# Side-chain swaps in a nanobody modelled against a barstar-domain protein

The starting design was a 114-residue nanobody set against two helical regions and the neighboring strands of its target, a barstar (barnase inhibitor) domain-containing protein from Intrasporangiaceae.

Target sequence: MIRTIGPKVDLAGLIADAIEEGREVHVVEATETKQGTLEAFAEALDFPGWFGHNLDALADCLDHLAEHATQPWELIVDHVAALRAADDPAYTGLHLVLADLTLRHPSIHVTLLAR

Starting nanobody: QVQLVESGGGLVQVGGSLRLSCVVSGSISSSYNMGWYRQAPGKRREMVADIFGEDLKVYAGSVKGRFTISRDNAKKTSYLQMNNVKPEDTGVYYCRLLRGLAYWGQGTQVTVSS

Here is the predicted structure of the unmutated complex.
Amino acid sequence: MIRTIGPKVDLAGLIADAIEEGREVHVVEATETKQGTLEAFAEALDFPGWFGHNLDALADCLDHLAEHATQPWELIVDHVAALRAADDPAYTGLHLVLADLTLRHPSIHVTLLAR
Amino acid sequence: QVQLVESGGGLVQVGGSLRLSCVVSGSISSSYNMGWYRQAPGKRREMVADIFGEDLKVYAGSVKGRFTISRDNAKKTSYLQMNNVKPEDTGVYYCRLLRGLAYWGQGTQVTVSS
């Protein structure tokens, strides 16, 4: 499942609800650039040093983590509106990667915060 | 190899206070997603408090206003200040670090007595 929420967001409430459902919560803060957003994923999810910093590499790293997950996830990506406004193709590519992730791994829920 | 060591558990009287500490050792240098979870006998483990990113603090409703989570990044240490404790706060308290993978401590017992 992938969903978009915002611009008004109670992030602490979203996190608390997901944890109560038994989900491991990961929060990634998107930036105005594709590369900054890819780095935010790498930092938040501790990607290996050989991470290629492109959308295909992102998909591969997320798939690897999902295969090794020990509980269901809530992946929250904040500030996607900033990325979309500055680089709509990067936003669209990111959205497709995350949507495909949730189809391949139904235990992973993605919430995009449009702010 | 990441290791988490909890301390500060023990016996505390109803209405009293207790401070739990969790020290992270090993190759990880970040403590951004640090939290405290608890499990009472016969119940599921539940979140008590969590810190996401730089300082987004999330609390279980049952502990809001009574418990405070904090972090000292220089010491790689998370704290849970437990005030005005109640019998329902009794349980094993687990420290958790989340960065890609979840890392758990072995737990520290907190027992609230009348």

Residues are numbered sequentially along each chain, without an antibody numbering scheme. The binder's framework residue Met47 and CDR2 residues Phe52, Leu56 and Val58 covered a hydrophobic patch formed by the target's Leu11, Ala12, Ile15, Ala16, Ile19, Val25 and Val27. In CDR3, Leu98 lay against target Glu24 and His26, while Arg99 paired with target Glu43 and Asp46.

All structures here, and all gains, losses and ties, were computed rather than measured. Each variant was built on and compared with the incumbent, the best design up to that point. Swaps always refer to the binder.

## 1. Gly53Ile

Gly53, in CDR2, had no steady target contact. The swap was predicted to leave binding about as it was, and the starting design remained the incumbent. Ile53 packed against target Glu29, but binder Glu54 now lay near that same acid. Repulsion between the two may have offset the added packing.

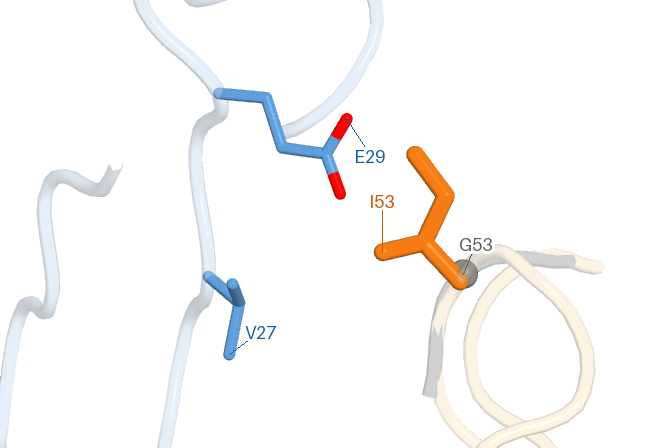
Gly53Ile beside target Val27 and Glu29, with the old side chain gray, the new one orange and target residues blue. In every panel, a dashed line is a polar contact in that particular model; a bond that most other predictions lack is treated as absent in the text.

## 2. Phe52Tyr, Gly100His and Ala102Ser

Phe52 packed against target Ile15, Ile19, Val25 and Val27. In CDR3, Gly100 grazed target Glu24, His26, Ala44, Leu45 and Asp46, and Ala102 grazed Glu24. Bearing these swaps, the binder was predicted to bind far less strongly. It could not be placed reliably, and this variant alone could not show which swap was responsible.

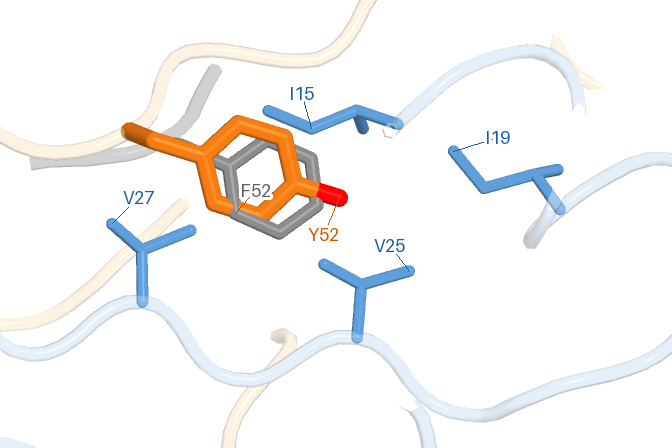
Phe52Tyr with target Ile15, Ile19, Val25 and Val27.

## 3. Val58Gly

Val58 rested on Ala12, Ile15 and Ala16 of a target helix. The variant's computed affinity was far below the incumbent's, and no dependable binding mode emerged. Removing the branched side chain probably uncovered this nonpolar surface and may also have loosened the binder's backbone.

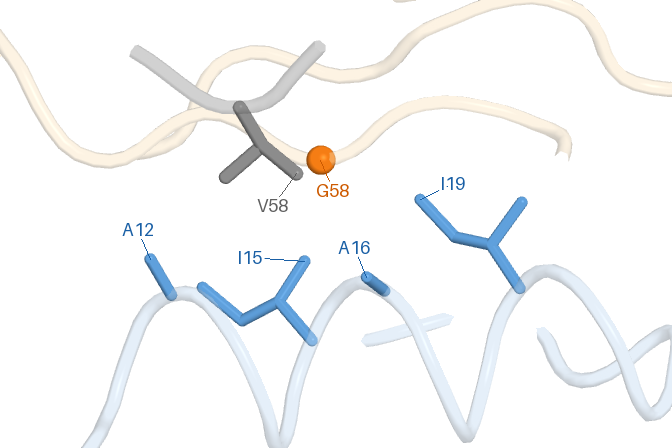
Val58Gly with target Ala12, Ile15, Ala16 and Ile19.

## 4. Ala102Arg

Ala102 only brushed target Glu24. The prediction for this variant was a large loss in affinity, with its placement uncertain. Although an arginine might have paired with Glu24, its bulk may instead have disturbed CDR3.

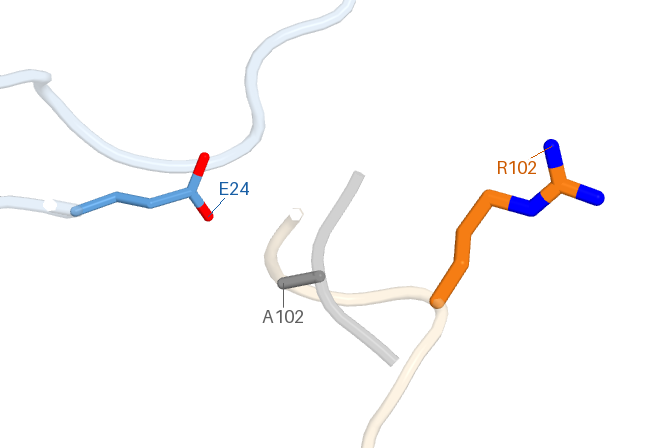
Ala102Arg near target Glu24, with the variant laid onto the earlier design's pose.

## 5. Leu56Ile, Leu98Val and Gly100Thr

Leu56 touched target Leu11, Leu98 lay on target Glu24 and His26, and Gly100 sat lightly against the target nearby. Together, the swaps were predicted to weaken binding greatly, leaving no trustworthy complex. All three introduced branching next to the backbone, which can restrict its shape, but their effects could not be separated.

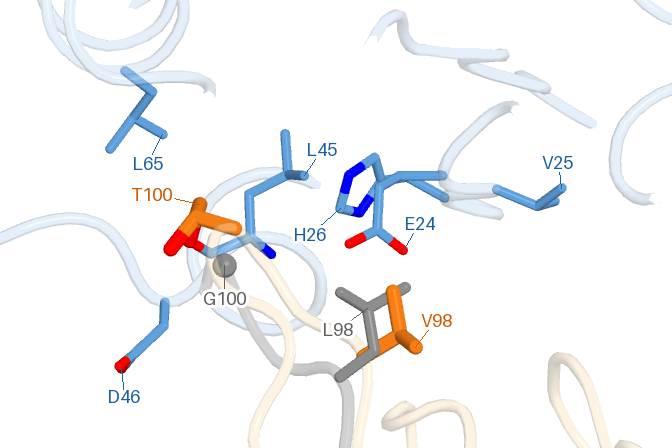
Gly100Thr and Leu98Val with target Glu24, Val25, His26, Leu45, Asp46 and Leu65.

## 6. Arg99Gly

Arg99 formed salt bridges with target Glu43 and Asp46 and packed against the latter. With glycine there, the binder was expected to bind much less strongly, and its position became uncertain. The likely cause was the loss of a long, positive side chain facing these acids.

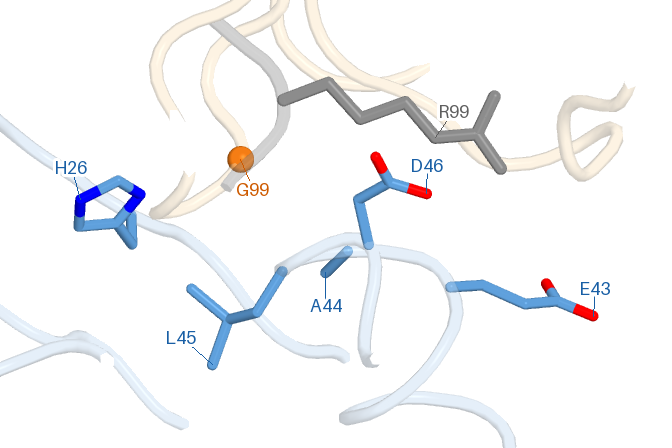
Arg99Gly with target His26, Glu43, Ala44, Leu45 and Asp46.

## 7. Gly100His

Gly100 skimmed the target around His26 and Leu45. The variant's modelled affinity was much lower than the incumbent's, with no reliable placement. This swap alone was therefore enough to produce a loss like that of variant 2. Glycine may have allowed a close approach or a backbone turn that histidine could not.

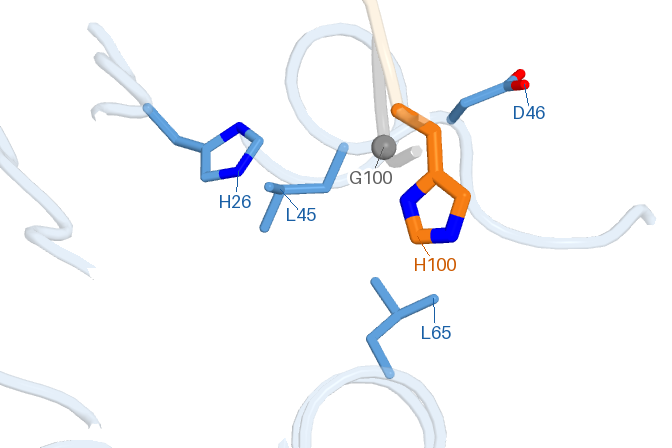
Gly100His with target His26, Leu45, Asp46 and Leu65.

## 8. Gly100Tyr

The same glycine, lightly touching target His26, Leu45 and Asp46, became tyrosine. The computed result was a steep drop in affinity and an unresolved binding mode. As with histidine, the ring probably did not fit the existing arrangement of CDR3.

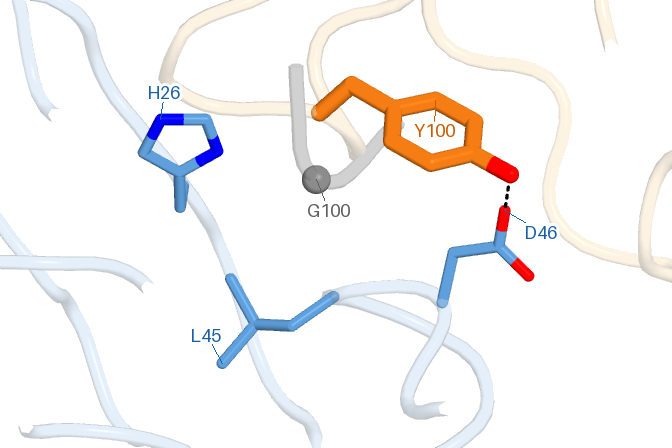
Gly100Tyr with target His26, Leu45 and Asp46.

## 9. Phe52Met

Phe52 bridged the target's helix at Ile15 and Ile19 and its strand at Val25 and Val27. The swap was predicted to weaken binding sharply. Met52 retained Ile15 and Val25 but lost the others, although binder Leu56 gained contact with target Ala12. A flexible chain apparently covered this patch less well than a flat, rigid ring.

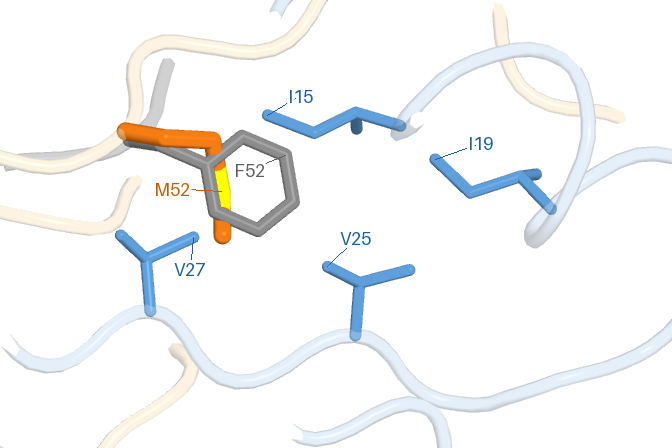
Phe52Met with target Ile15, Ile19, Val25 and Val27.

## 10. Leu56Phe and Arg99Tyr

Leu56 packed against target Leu11, and Arg99 paired with target Glu43 and Asp46. Carrying both swaps, the binder was predicted to bind far more weakly and had no credible placement. Losing the positive charge was a plausible cause, given variant 6, though Phe56 may have contributed.

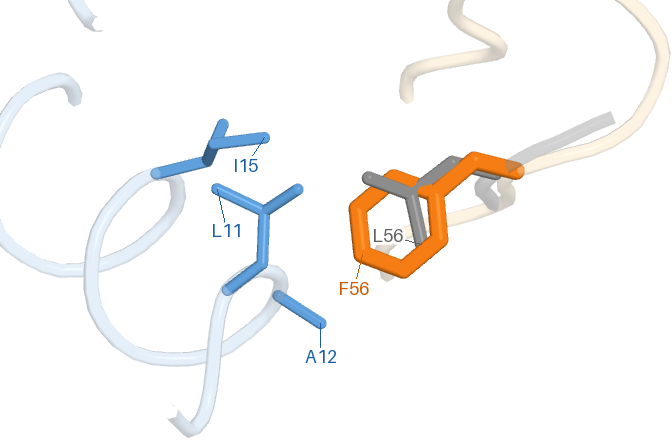
Leu56Phe near target Leu11, Ala12 and Ile15, with the variant laid onto the earlier design's pose.

## 11. Leu98Phe and Gly100Arg

Leu98 lay against target Glu24 and His26, both also grazed by Gly100. Predicted affinity fell far short of the incumbent's, and the complex was poorly defined. Enlarging both residues may have crowded CDR3, with nearby target acids apparently unable to compensate by attracting the arginine.

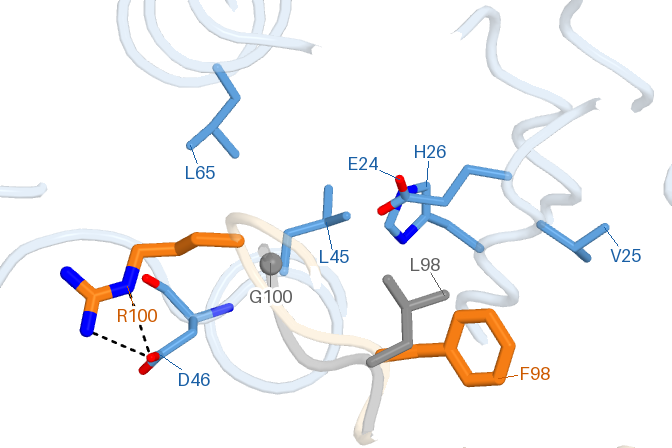
Gly100Arg and Leu98Phe with target Glu24, Val25, His26, Leu45, Asp46 and Leu65.

## 12. Leu98Tyr and Gly100Leu

The same pair, facing target Glu24 and His26, received a polar ring and an aliphatic side chain. The outcome was a large computed loss in affinity, without a dependable pose. Because Gly100 changed too, this said little about what position 98 could tolerate alone.

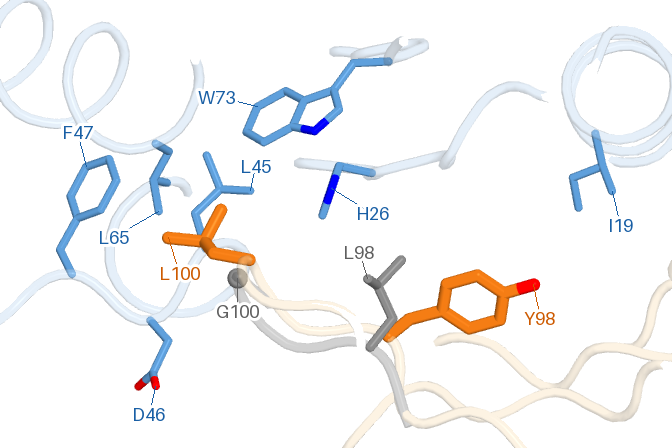
Gly100Leu and Leu98Tyr near target His26, Leu45, Asp46, Leu65 and Trp73, with the variant laid onto the earlier design's pose.

## 13. Gly53Ile, Glu54Arg and Arg99Lys

Neither Gly53 nor Glu54 had a steady target contact, while Arg99 paired with target Glu43 and Asp46. The combination was predicted to strengthen binding, and it became the incumbent.

Ile53 packed against target Val27 and Glu29, and Arg54 formed a salt bridge with Glu29. Lys99 kept the salt bridge to target Glu43, hydrogen-bonded to its backbone and packed against Asp46. Binder Ser29 also gained a hydrogen bond to Glu43. Reversing the charge at position 54 plausibly turned the repulsion of variant 1 into attraction, although no swap was shown to cause the gain alone.

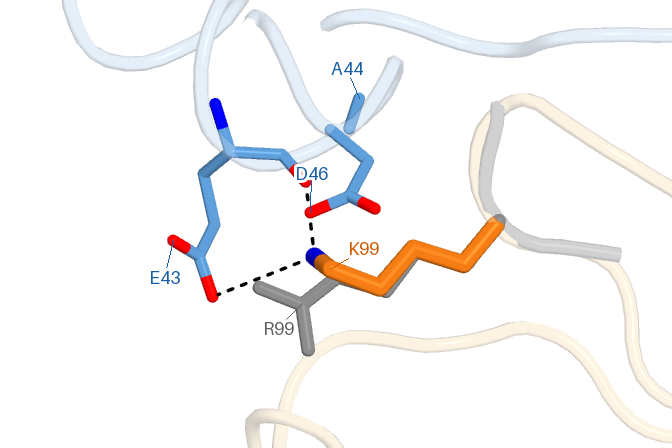
Arg99Lys with target Glu43, Ala44 and Asp46.

## 14. Asn33Thr

Asn33, in CDR1, made no steady contact with the target. With threonine there, the binder was expected to bind more strongly, and the swap was carried forward. Thr33 made no steady contact either, so the contacts did not explain the gain.

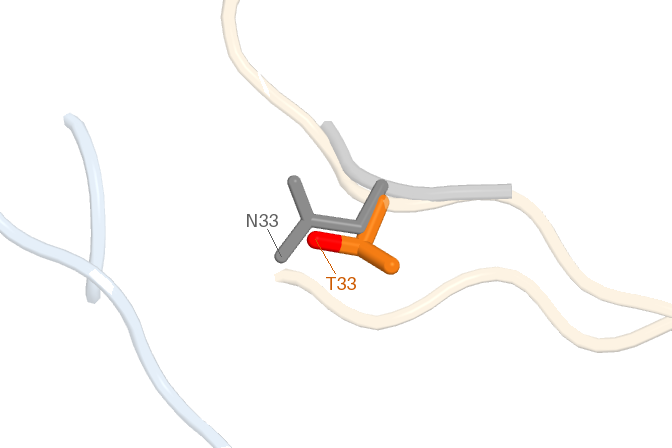
Asn33Thr, with no target residue close enough to be drawn.

## 15. Phe52Trp, Arg96Lys and Gly100Tyr

Phe52 now packed against target Ile15, Val25 and Val27. Arg96, in CDR3, brushed target Glu24, and Gly100 grazed Glu24, His26, Ala44, Leu45 and Trp73. The variant's computed affinity was far lower than the incumbent's.

Trp52 kept the same partners, while Lys96 had none. Tyr100 packed against target His26, Leu45, Leu65 and Trp73, and binder residues 99 to 101 made new polar contacts with target Asp46. However, Leu98 left target Glu24 and His26, and Arg54 lost its packing on target Glu29 while gaining a hydrogen bond to His79. Accommodating the tyrosine may have displaced more useful contacts than it added.

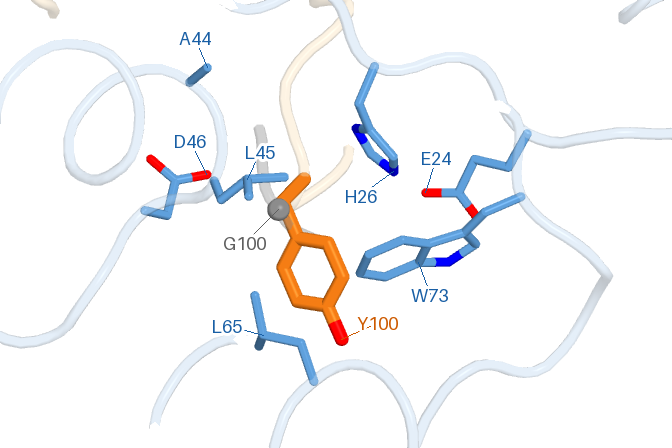
Gly100Tyr with target Glu24, His26, Ala44, Leu45, Asp46, Leu65 and Trp73.

## 16. Lys99Tyr and Gly100Phe

Lys99 engaged target Glu43 and Asp46, while Gly100 lightly touched the adjoining surface. The prediction was a heavy loss in affinity, with no reliable placement. The pair removed the charge at 99 and added bulk at 100, either of which could plausibly have sufficed.

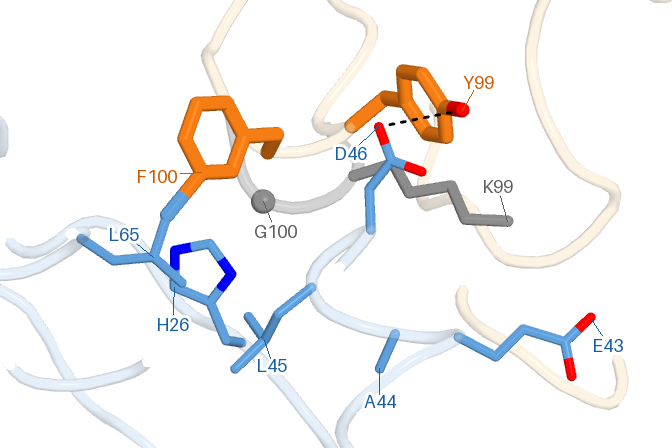
Gly100Phe and Lys99Tyr with target His26, Glu43, Ala44, Leu45, Asp46 and Leu65.

## 17. Ser29Arg, Leu98Ala and Gly100Trp

Ser29, in CDR1, hydrogen-bonded to target Glu43, and Leu98 packed against target Glu24 and His26, which Gly100 grazed. These swaps were predicted to weaken binding severely, and the pose was uncertain. Shrinking Leu98 apparently did not make room for tryptophan, though the other swaps may have done harm themselves.

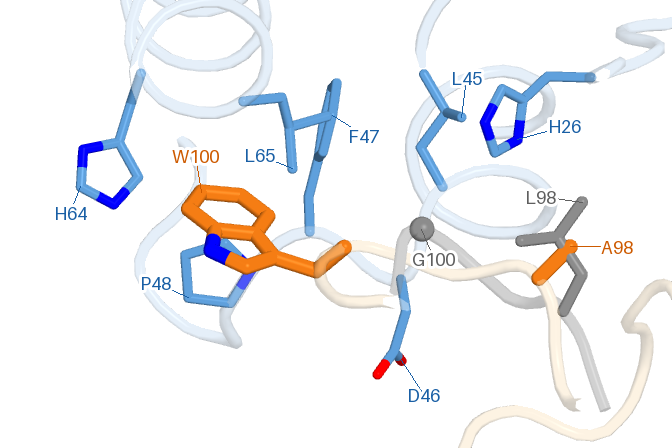
Gly100Trp and Leu98Ala with target His26, Leu45, Asp46, Phe47, Pro48, His64 and Leu65.

## 18. Met34Ile and Phe52Tyr

Met34, in CDR1, had no steady target contact, and Phe52 covered target Ile15, Val25 and Val27. Bearing both swaps, the binder was predicted to bind more strongly and became the incumbent.

Tyr52 kept the ring's partners, Ile34 made no steady contact, and binder Ser31 gained a hydrogen bond to target Glu43. A subtle shift of CDR1 was possible, but neither swap could be credited alone. Tyrosine's acceptance here further suggested that Gly100His drove the loss in variant 2.

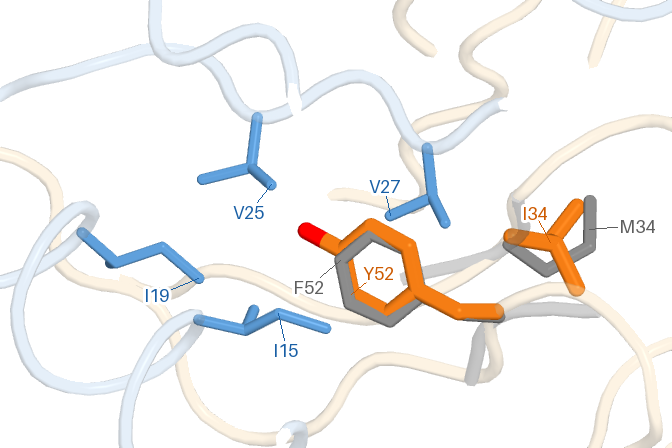
Phe52Tyr and Met34Ile with target Ile15, Ile19, Val25 and Val27.

## 19. Lys99Arg and Gly100Met

Lys99 held target Glu43 through a salt bridge and a backbone hydrogen bond, and packed against Asp46. Gly100 still only skimmed the target. Modelled affinity was far below the incumbent's.

Arg99 paired with target Asp46 rather than Glu43, and Met100 reached target Leu65. Binder Ser29 and Ser31 both lost their hydrogen bonds to Glu43. Since arginine had been compatible with the starting pose, methionine was the likelier source of the disruption.

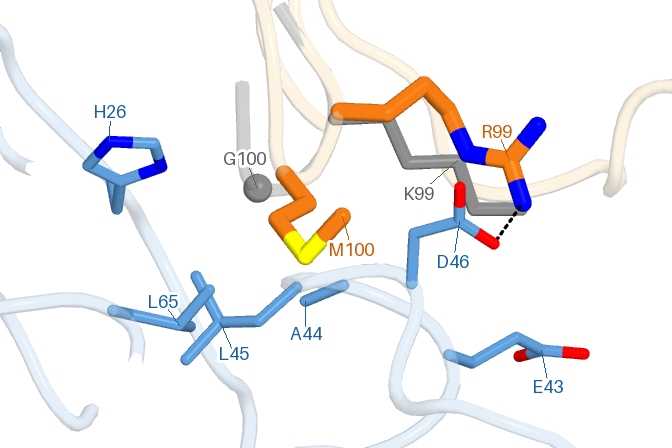
Lys99Arg and Gly100Met with target His26, Glu43, Ala44, Leu45, Asp46 and Leu65.

## The final design

Variant 18 was the best overall, carrying Asn33Thr, Met34Ile, Phe52Tyr, Gly53Ile, Glu54Arg and Arg99Lys. Its interface was modelled with confidence, and its predicted binding was far stronger than the starting design's.

Final nanobody: QVQLVESGGGLVQVGGSLRLSCVVSGSISSSYTIGWYRQAPGKRREMVADIYIRDLKVYAGSVKGRFTISRDNAKKTSYLQMNNVKPEDTGVYYCRLLKGLAYWGQGTQVTVSS

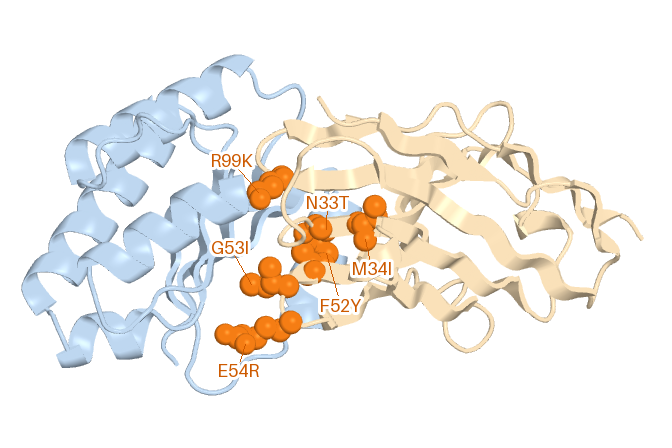
The whole final complex, with the target pale blue, the binder pale orange and side chains that differ from the start as orange spheres.

## What the target wants from a binder

The predictions favored nonpolar cover over the target's hydrophobic patch: an aromatic ring at binder position 52 on Ile15, Val25 and Val27, and valine at 58 on Ala12, Ile15 and Ala16. Binder Met47, Ile53 and Leu56 completed this cover, and Leu98 lay on target Glu24 and His26, though none was shown to be essential alone.

They also favored positive side chains facing the target's acids, with Arg54 at Glu29 and Lys99 at Glu43, supported by hydrogen bonds from binder Ser29 and Ser31. Thr33 and Ile34 accompanied predicted gains without steady target contacts.

The predictions disfavored methionine at binder position 52, glycine at 58, an uncharged residue at 99 and arginine at 102. Above all, they favored keeping Gly100: every variant that replaced it was computed to bind far more weakly, even when the new side chain reached the target.